Designing an antibody Fv against cold shock-like protein CspA

The target is cold shock-like protein CspA: MATNIVGKVKWYNSTKNFGFIEQDNGGKDVFVHKSAIEAAGLHSLKERQEVIFDIEEKQGKAYAINLRVK

The starting Fv, numbered sequentially along each chain, is: VH: EVQLVESGGGLVQPGGSLRLSCAASGYTFTSYDINWVRQAPGKGLEWVGWIDTGTGETTYAADFKRRFTFSLDTSKSTAYLQMNSLRAEDTAVYYCAKRASKTSQEGEFLDVWGQGTLVTVSS VL: DIQMTQSPSSLSASVGDRVTITCSASQDIFGFLNWYQQKPGKAPKVLIYFADSLESGVPSRFSGSGSGTDFTLTISSLQPEDFATYYCQQTYKTPWTFGQGTKVEIK

Structure prediction before any mutation:
């Protein structure tokens, strides 16, 4: 599990409750769901917002967990 | 021009082996995953798996994991599909296809395909 | 594994008709859904990716919609070159899976 990854929100759709984060290190985009945002005590994410997170991989999909604002 | 060309198909007996090649040109080979997709005659598309051309990491659909192996020769910009213990149901056209985007998850689609190579498994 | 079910399996239509093809996933795939066109003897060609994004060079008469589990490919005015088989594909989780295909034939 990759930890303390720095990235920027690519986009987040509050109606569909998901979005993507671009990793600063040039890695593949990371899926972020509303549940991770709520666990961080946030209501939403803004495009280009800087975040720190860990990556959990399941069945070929990378998910953001332990999300926090930089 | 981005191009993928499969080769190595042919007639093989049940239990036999065959290695397919996928030669890439026109782009940075190591930046985009190569996927293998097959299509039995008159049937639909079936994803076999992919290989990360930068790292060599592989992912297989479960039915193929024990009998099929992906590999690379990055100096030749070529991916390989080694097929062992072939069965009649493996008869299909085998395609290789390139992932469209290096990093984007919206870009998880196959933008360039080869023309396919036919594998026939028959006594 | 995520099963993708297309409907109908085949259809006959006339040039100029509006055609809709549906694709249902066995679980939520959010927007991870692509549409491919395949003509006889040819490799598939992507039309729509990520549910509703039109690939470069694809005519605007093609459109995709849907999210979650139910998705639609629409051809607003069928042209002679659109007679083909269409496949949906999910990329949310491995193994990536295709629908069984929808053959569009001229009436």
């Amino acid at each position: 599990m990759a930890t303390n990854i720095v990235g920027k929100v690519k986009w987040y759709n509050s109606t569909k409750n998901f979005g993507f984060i671009e990793q600063d290190n040039g890695g593949k985009d990371v899926f972020v769901h509303k549940s991770a945002i709520e666990a961080a005590g946030l209501h939403s994410l803004k495009e280009r917002q800087e975040v720190i997170f860990d990556i959990e991989e399941k069945q070929g999909k990378a998910y953001a967990i332990n999300l926090r604002v930089k | 021009e981005v191009q993928l060309v499969e080769s190595g198909g042919g007639l093989v007996q049940p239990g036999g082996s065959l290695r397919l090649s996928c030669a890439a040109s026109g782009y940075t080979f190591t930046s985009y995953d190569i996927n293998w997709v097959r299509q039995a005659p008159g049937k639909g598309l079936e994803w076999v798996g992919w290989i990360d051309t930068g790292t060599g990491e592989t992912t297989y659909a479960a039915d193929f994991k024990r009998r099929f192996t992906f590999s690379l020769d990055t100096s030749k910009s070529t991916a390989y599909l080694q097929m062992n213990s072939l069965r009649a149901e493996d008869t299909a056209v085998y395609y290789c296809a390139k992932r469209a985007s290096k990093t984007s998850q919206e870009g998880e689609f196959l933008d360039v395909w080869g023309q396919g190579t036919l594998v026939t498994v028959s006594s | 594994d995520i099963q993708m079910t297309q409907s109908p399996s085949s259809l006959s239509a006339s040039v100029g008709d509006r055609v809709t093809i549906t694709c249902s996933a066995s679980q939520d795939i959010f927007g991870f859904l692509n549409w491919y066109q395949q003509k006889p003897g040819k490799a598939p060609k992507v039309l729509i990716y990520f549910a509703d994004s039109l690939e470069s060079g694809v005519p605007s008469r093609f459109s995709g919609s849907g999210s979650g589990t139910d998705f639609t490919l629409t051809i607003s005015s069928l042209q002679p070159e659109d007679f083909a088989t269409y496949y949906c594909q999910q990329t949310y989780k491995t193994p990536w899976t295709f629908g069984q295909g929808t053959k569009v034939e001229i009436k």

All structures and outcomes here come from computed predictions, and none reflects a measured affinity.

What does light-chain G31L do to the starting design?

Prediction: It is expected to hurt badly. G31, in CDR-L1, only grazes target F18, and with leucine there the complex has no reliable pose. That leaves no new contacts from which to read a cause.

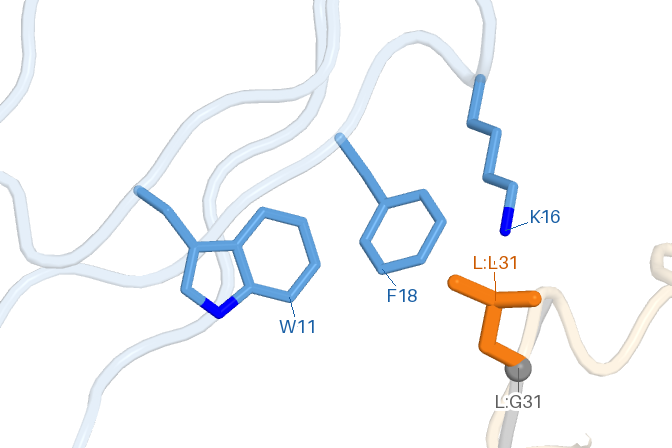
Light-chain G31L is overlaid on the earlier pose near target W11, K16 and F18, with the old side chain gray, the new one orange and target residues blue. Each close-up shows one of several predicted models, with close polar atoms joined by dashes; the text follows the consensus of the predictions, so the two can differ.

How does light-chain T94G fare?

Prediction: A large loss is expected. T94, in CDR-L3, rests against target loop residue Q59 and hydrogen-bonds to its backbone through both side chain and backbone. The glycine variant cannot be placed with confidence. Removing the hydroxyl and adding flexibility may loosen the pairing of these loops.

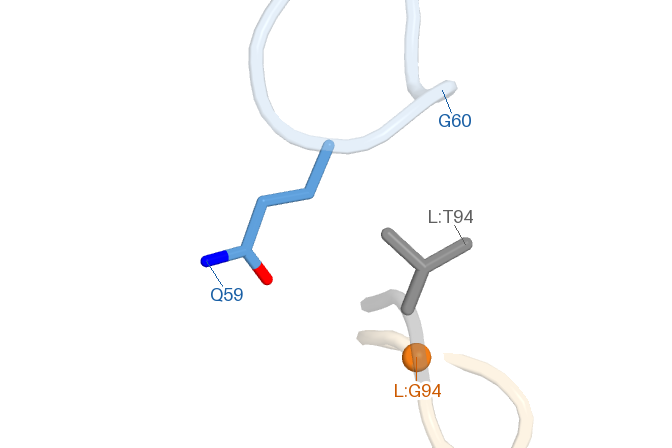
Light-chain T94G is shown with target Q59 and G60.

What follows from heavy-chain S104L?

Prediction: This substitution is expected to hurt greatly. S104, in CDR-H3, hydrogen-bonds to target K10, and the leucine variant yields no dependable pose. A bulky, nonpolar side chain may be a poor fit beside the charged lysine.

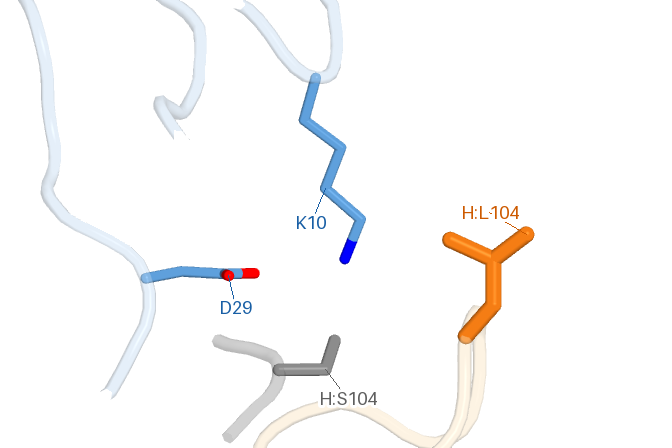
Heavy-chain S104L is overlaid on the earlier pose beside target K10 and D29.

And heavy-chain S104G?

Prediction: It too is expected to hurt severely. Glycine cannot make serine's side-chain bond to target K10, and the pose is again uncertain. Bulk alone therefore cannot explain both results, which suggests that serine contributes something through its hydroxyl or the loop shape it supports.

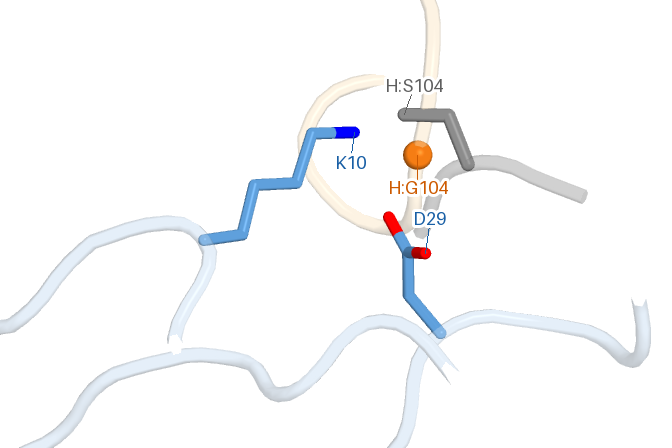
Heavy-chain S104G is shown with target K10 and D29.

What is the effect of heavy-chain D33Y?

Prediction: It is expected to make little difference, so the starting design remains the current lead. D33, in CDR-H1, forms a salt bridge with target K28, whereas tyrosine finds no stable contact. Heavy-chain T103 also leaves target K28, and heavy-chain S104 loses its bond to target K10. New contacts may compensate: heavy-chain Q105 trades packing on target D29 for K28 and bonds to the target A62 backbone, while light-chain D52 pairs with target K16.

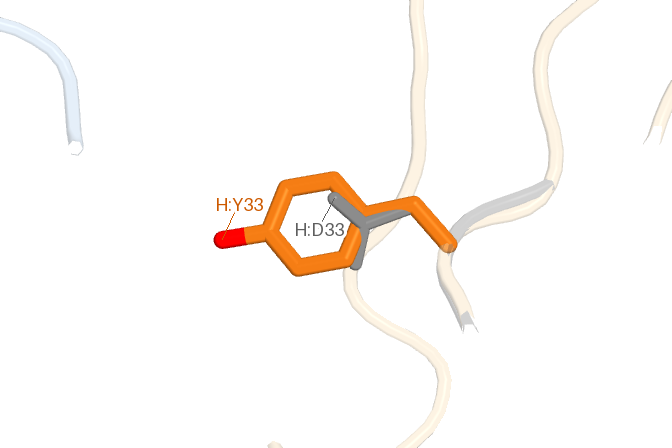
Heavy-chain D33Y is shown with the old binder overlaid on the new pose and no target residue near enough to draw.

How does light-chain K93L compare with the current lead?

Prediction: It is expected to help, and this variant becomes the current lead. K93, in CDR-L3, both hydrogen-bonds to target Q59 and lies against it. Leucine keeps only the packing, while neighboring light-chain T94 gains a backbone hydrogen bond to the same glutamine. An uncharged side chain may sit more comfortably on a target loop that carries K58 and K61. The bond from heavy-chain S104 to target K10 disappears, so that bond seems dispensable.

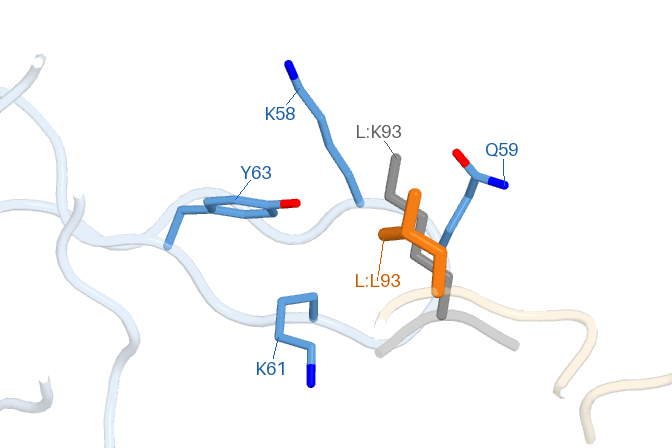
Light-chain K93L is shown with target K58, Q59, K61 and Y63.

With K93L in place, what does light-chain F30L do?

Prediction: It is expected to hurt considerably. F30, in CDR-L1, lies against target F18, F31 and H33. Leucine retains the two phenylalanines but loses the histidine, suggesting that a broad ring is needed to cover this aromatic patch.

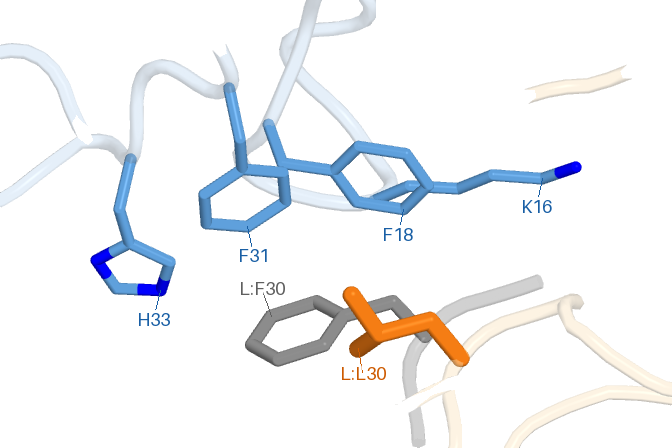
Light-chain F30L is shown with target K16, F18, F31 and H33.

What happens with light-chain F32N?

Prediction: Expect it to hurt a great deal. F32, also in CDR-L1, nestles against target F20, F31 and K61. With asparagine, no trustworthy pose emerges. A short polar amide is probably a poor substitute for a ring against these largely nonpolar surfaces.

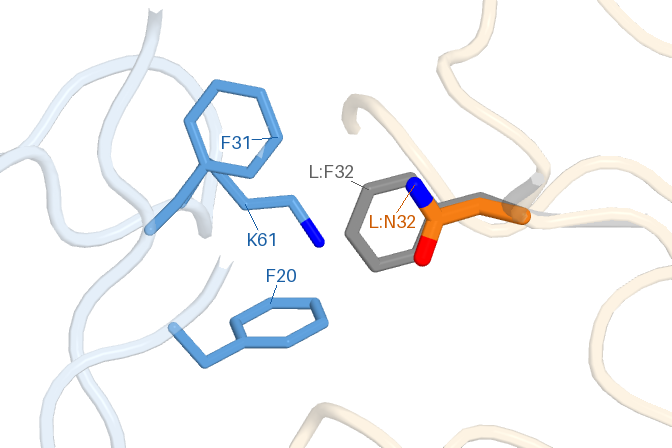
Light-chain F32N is overlaid on the earlier pose beside target F20, F31 and K61.

How does light-chain F30V turn out?

Prediction: The expected harm is large. Like leucine, valine touches target F18 and F31 but gives up phenylalanine's contact with H33. A salt bridge appears between light-chain D52 and target K16, without making up the loss.

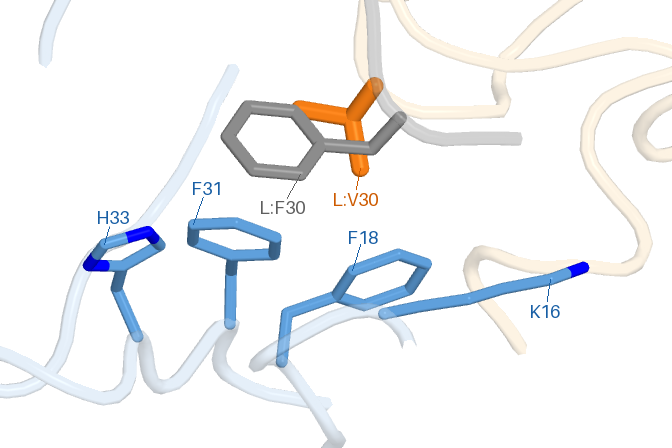
Light-chain F30V is shown with target K16, F18, F31 and H33.

What about light-chain F30I?

Prediction: This is also expected to hurt badly. Isoleucine keeps target F18 and F31 and misses H33. Light-chain D52 again pairs with target K16, while light-chain Y92 stops packing against target K61. Leucine, valine and isoleucine all lose the same histidine contact, so hydrophobicity without the ring's reach and shape appears insufficient.

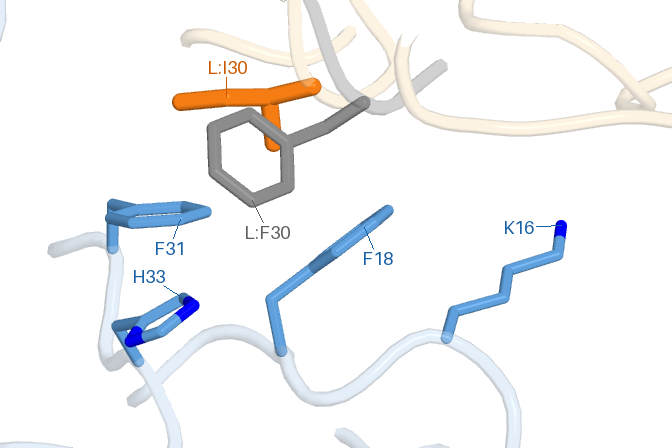
Light-chain F30I is shown with target K16, F18, F31 and H33.

What does heavy-chain S104D do to the current lead?

Prediction: It is expected to hurt substantially. Serine now only brushes target K10 and D29, and aspartate holds no lasting contact. Nearby heavy-chain E106 loses its salt bridge to target K10 and its packing on F20, although it also moves away from the like-charged target D29. Added negative charge may unsettle the loop. Taken with the leucine and glycine variants, this suggests that serine matters mainly for the shape of CDR-H3.

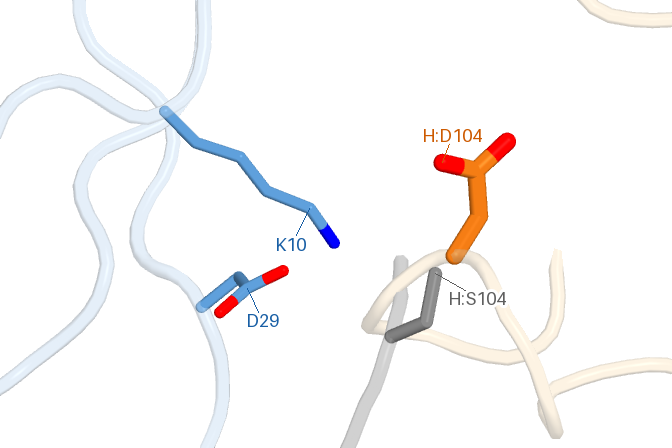
Heavy-chain S104D is shown with target K10 and D29.

What is the outcome of light-chain Y92G?

Prediction: A steep decline is expected. Y92, in CDR-L3, lies along target K61 and hydrogen-bonds to target Y63, whereas glycine just skims the lysine. Losing both ring and hydroxyl probably accounts for the result, and a new salt bridge from light-chain D52 to target K16 does not offset it.

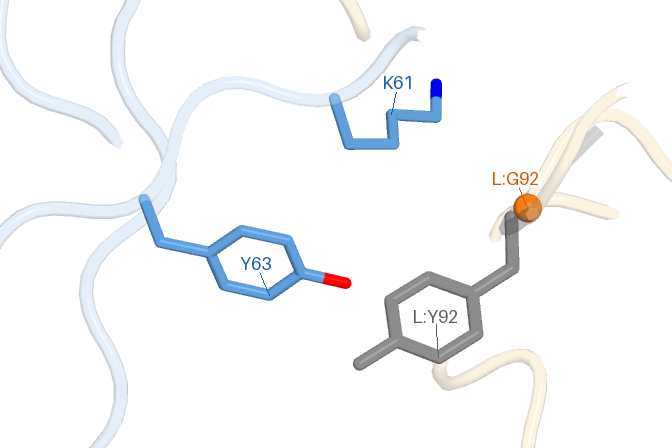
Light-chain Y92G is shown with target K61 and Y63.

How does light-chain F32M perform?

Prediction: It is expected to hurt heavily. Methionine touches the same target residues as phenylalanine, F20, F31 and K61, so the contacts do not explain the drop. Since asparagine also fares poorly here, a rigid, flat ring may be what this site favors.

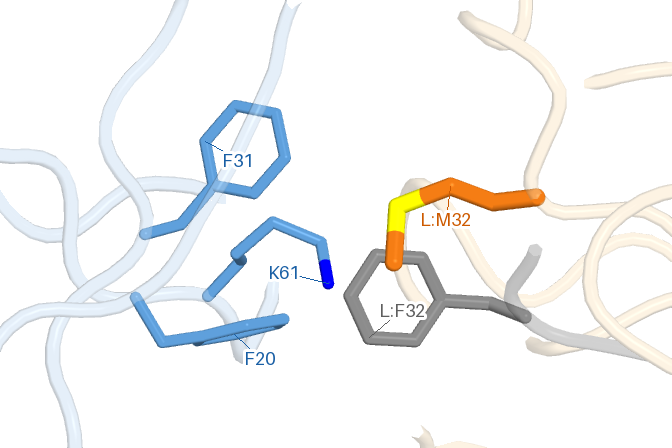
Light-chain F32M is shown with target F20, F31 and K61.

What does light-chain G31L do when added to the current lead, which carries K93L?

Prediction: Here it is expected to help, and the variant with both substitutions becomes the current lead. Where glycine hardly reaches target F18, leucine packs against both F18 and K16, plausibly extending the nonpolar contact. Light-chain Y92 also settles against target F31, and heavy-chain D52 gains a salt bridge to target K28. The contacts do not reveal why the same substitution hurts the starting design, but its predicted value evidently can depend on the surrounding sequence.

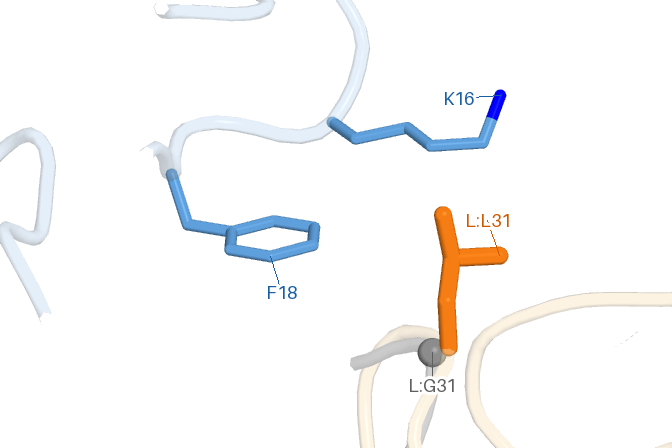
Light-chain G31L is shown with target K16 and F18.

What results from heavy-chain D33P?

Prediction: It is expected to hurt sharply. Proline gives up aspartate's salt bridge to target K28 and makes no consistent contact, while heavy-chain T103 loses its packing on target G27. Tyrosine drops the same salt bridge at little cost in the starting design, so proline's constraint on the backbone is a likelier cause than the missing charge alone.

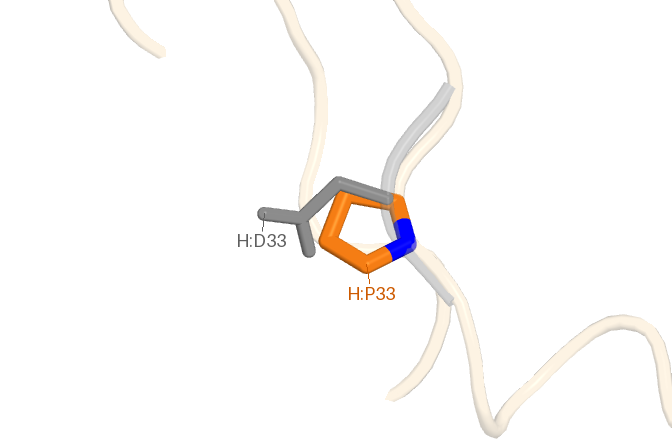
Heavy-chain D33P is shown with the old binder overlaid on the new pose and no target residue close enough to draw.

What does heavy-chain Q105L change?

Prediction: It is expected to help, and the variant takes over as the current lead. Q105, in CDR-H3, packs against target F20 and D29 and hydrogen-bonds to K61 and the D29 backbone. Leucine gives up those side-chain bonds but keeps the packing, extends it to target V30 and F31, and bonds to D29 through its own backbone. A nonpolar side chain probably suits this hydrophobic strand surface better than an amide. Elsewhere, heavy-chain E106 trades packing on target W11 for K10, light-chain Y92 packs against target Y63, and light-chain framework residue S67 meets target K16.

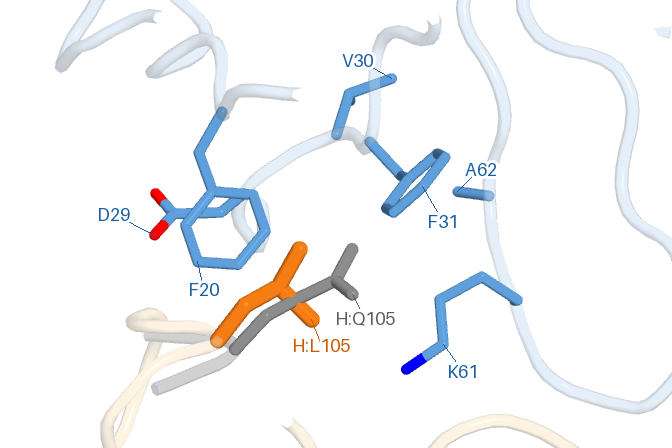
Heavy-chain Q105L is shown with target F20, D29, V30, F31, K61 and A62.

The best design overall combines light-chain G31L/K93L with heavy-chain Q105L. It has a confidently modelled interface and is predicted to be far better than the starting design.

Its sequence is: VH: EVQLVESGGGLVQPGGSLRLSCAASGYTFTSYDINWVRQAPGKGLEWVGWIDTGTGETTYAADFKRRFTFSLDTSKSTAYLQMNSLRAEDTAVYYCAKRASKTSLEGEFLDVWGQGTLVTVSS VL: DIQMTQSPSSLSASVGDRVTITCSASQDIFLFLNWYQQKPGKAPKVLIYFADSLESGVPSRFSGSGSGTDFTLTISSLQPEDFATYYCQQTYLTPWTFGQGTKVEIK

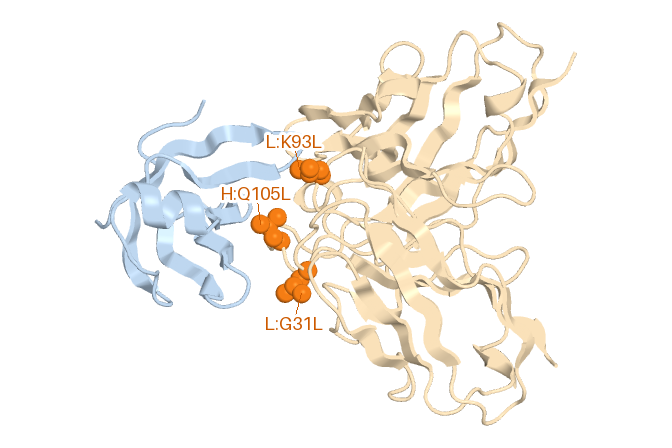
The final complex shows the target in pale blue, the binder in pale orange and the side chains that differ from the start as orange spheres.

For this target, the predictions favor nonpolar cover over the exposed aromatic residues on its strands. Light-chain F30 spans target F18, F31 and H33, and light-chain F32 covers target F20, F31 and K61; both appear to need their rings. Light-chain F50 lies on target W11 and F20, though no variant tests it. Leucine is favored at heavy-chain 105 and, with K93L present, at light-chain 31.

Around the target's Q59 loop and neighboring K61 and Y63, the favored light-chain residues are tyrosine at 92, leucine at 93 and threonine at 94, combining packing with hydrogen bonds. Acidic heavy-chain residues meet the target's lysines: D33 with K28, E106 with K10 and E108 with K61. Of these only D33 is varied, and its salt bridge appears replaceable. Heavy-chain T103 adds a backbone pairing with target D29, and serine is preferred at heavy-chain 104 despite its scant contact.

The predictions argue against smaller aliphatic side chains at light-chain 30, asparagine or methionine at light-chain 32, glycine at light-chain 92 or 94, proline at heavy-chain 33, and leucine, glycine or aspartate at heavy-chain 104.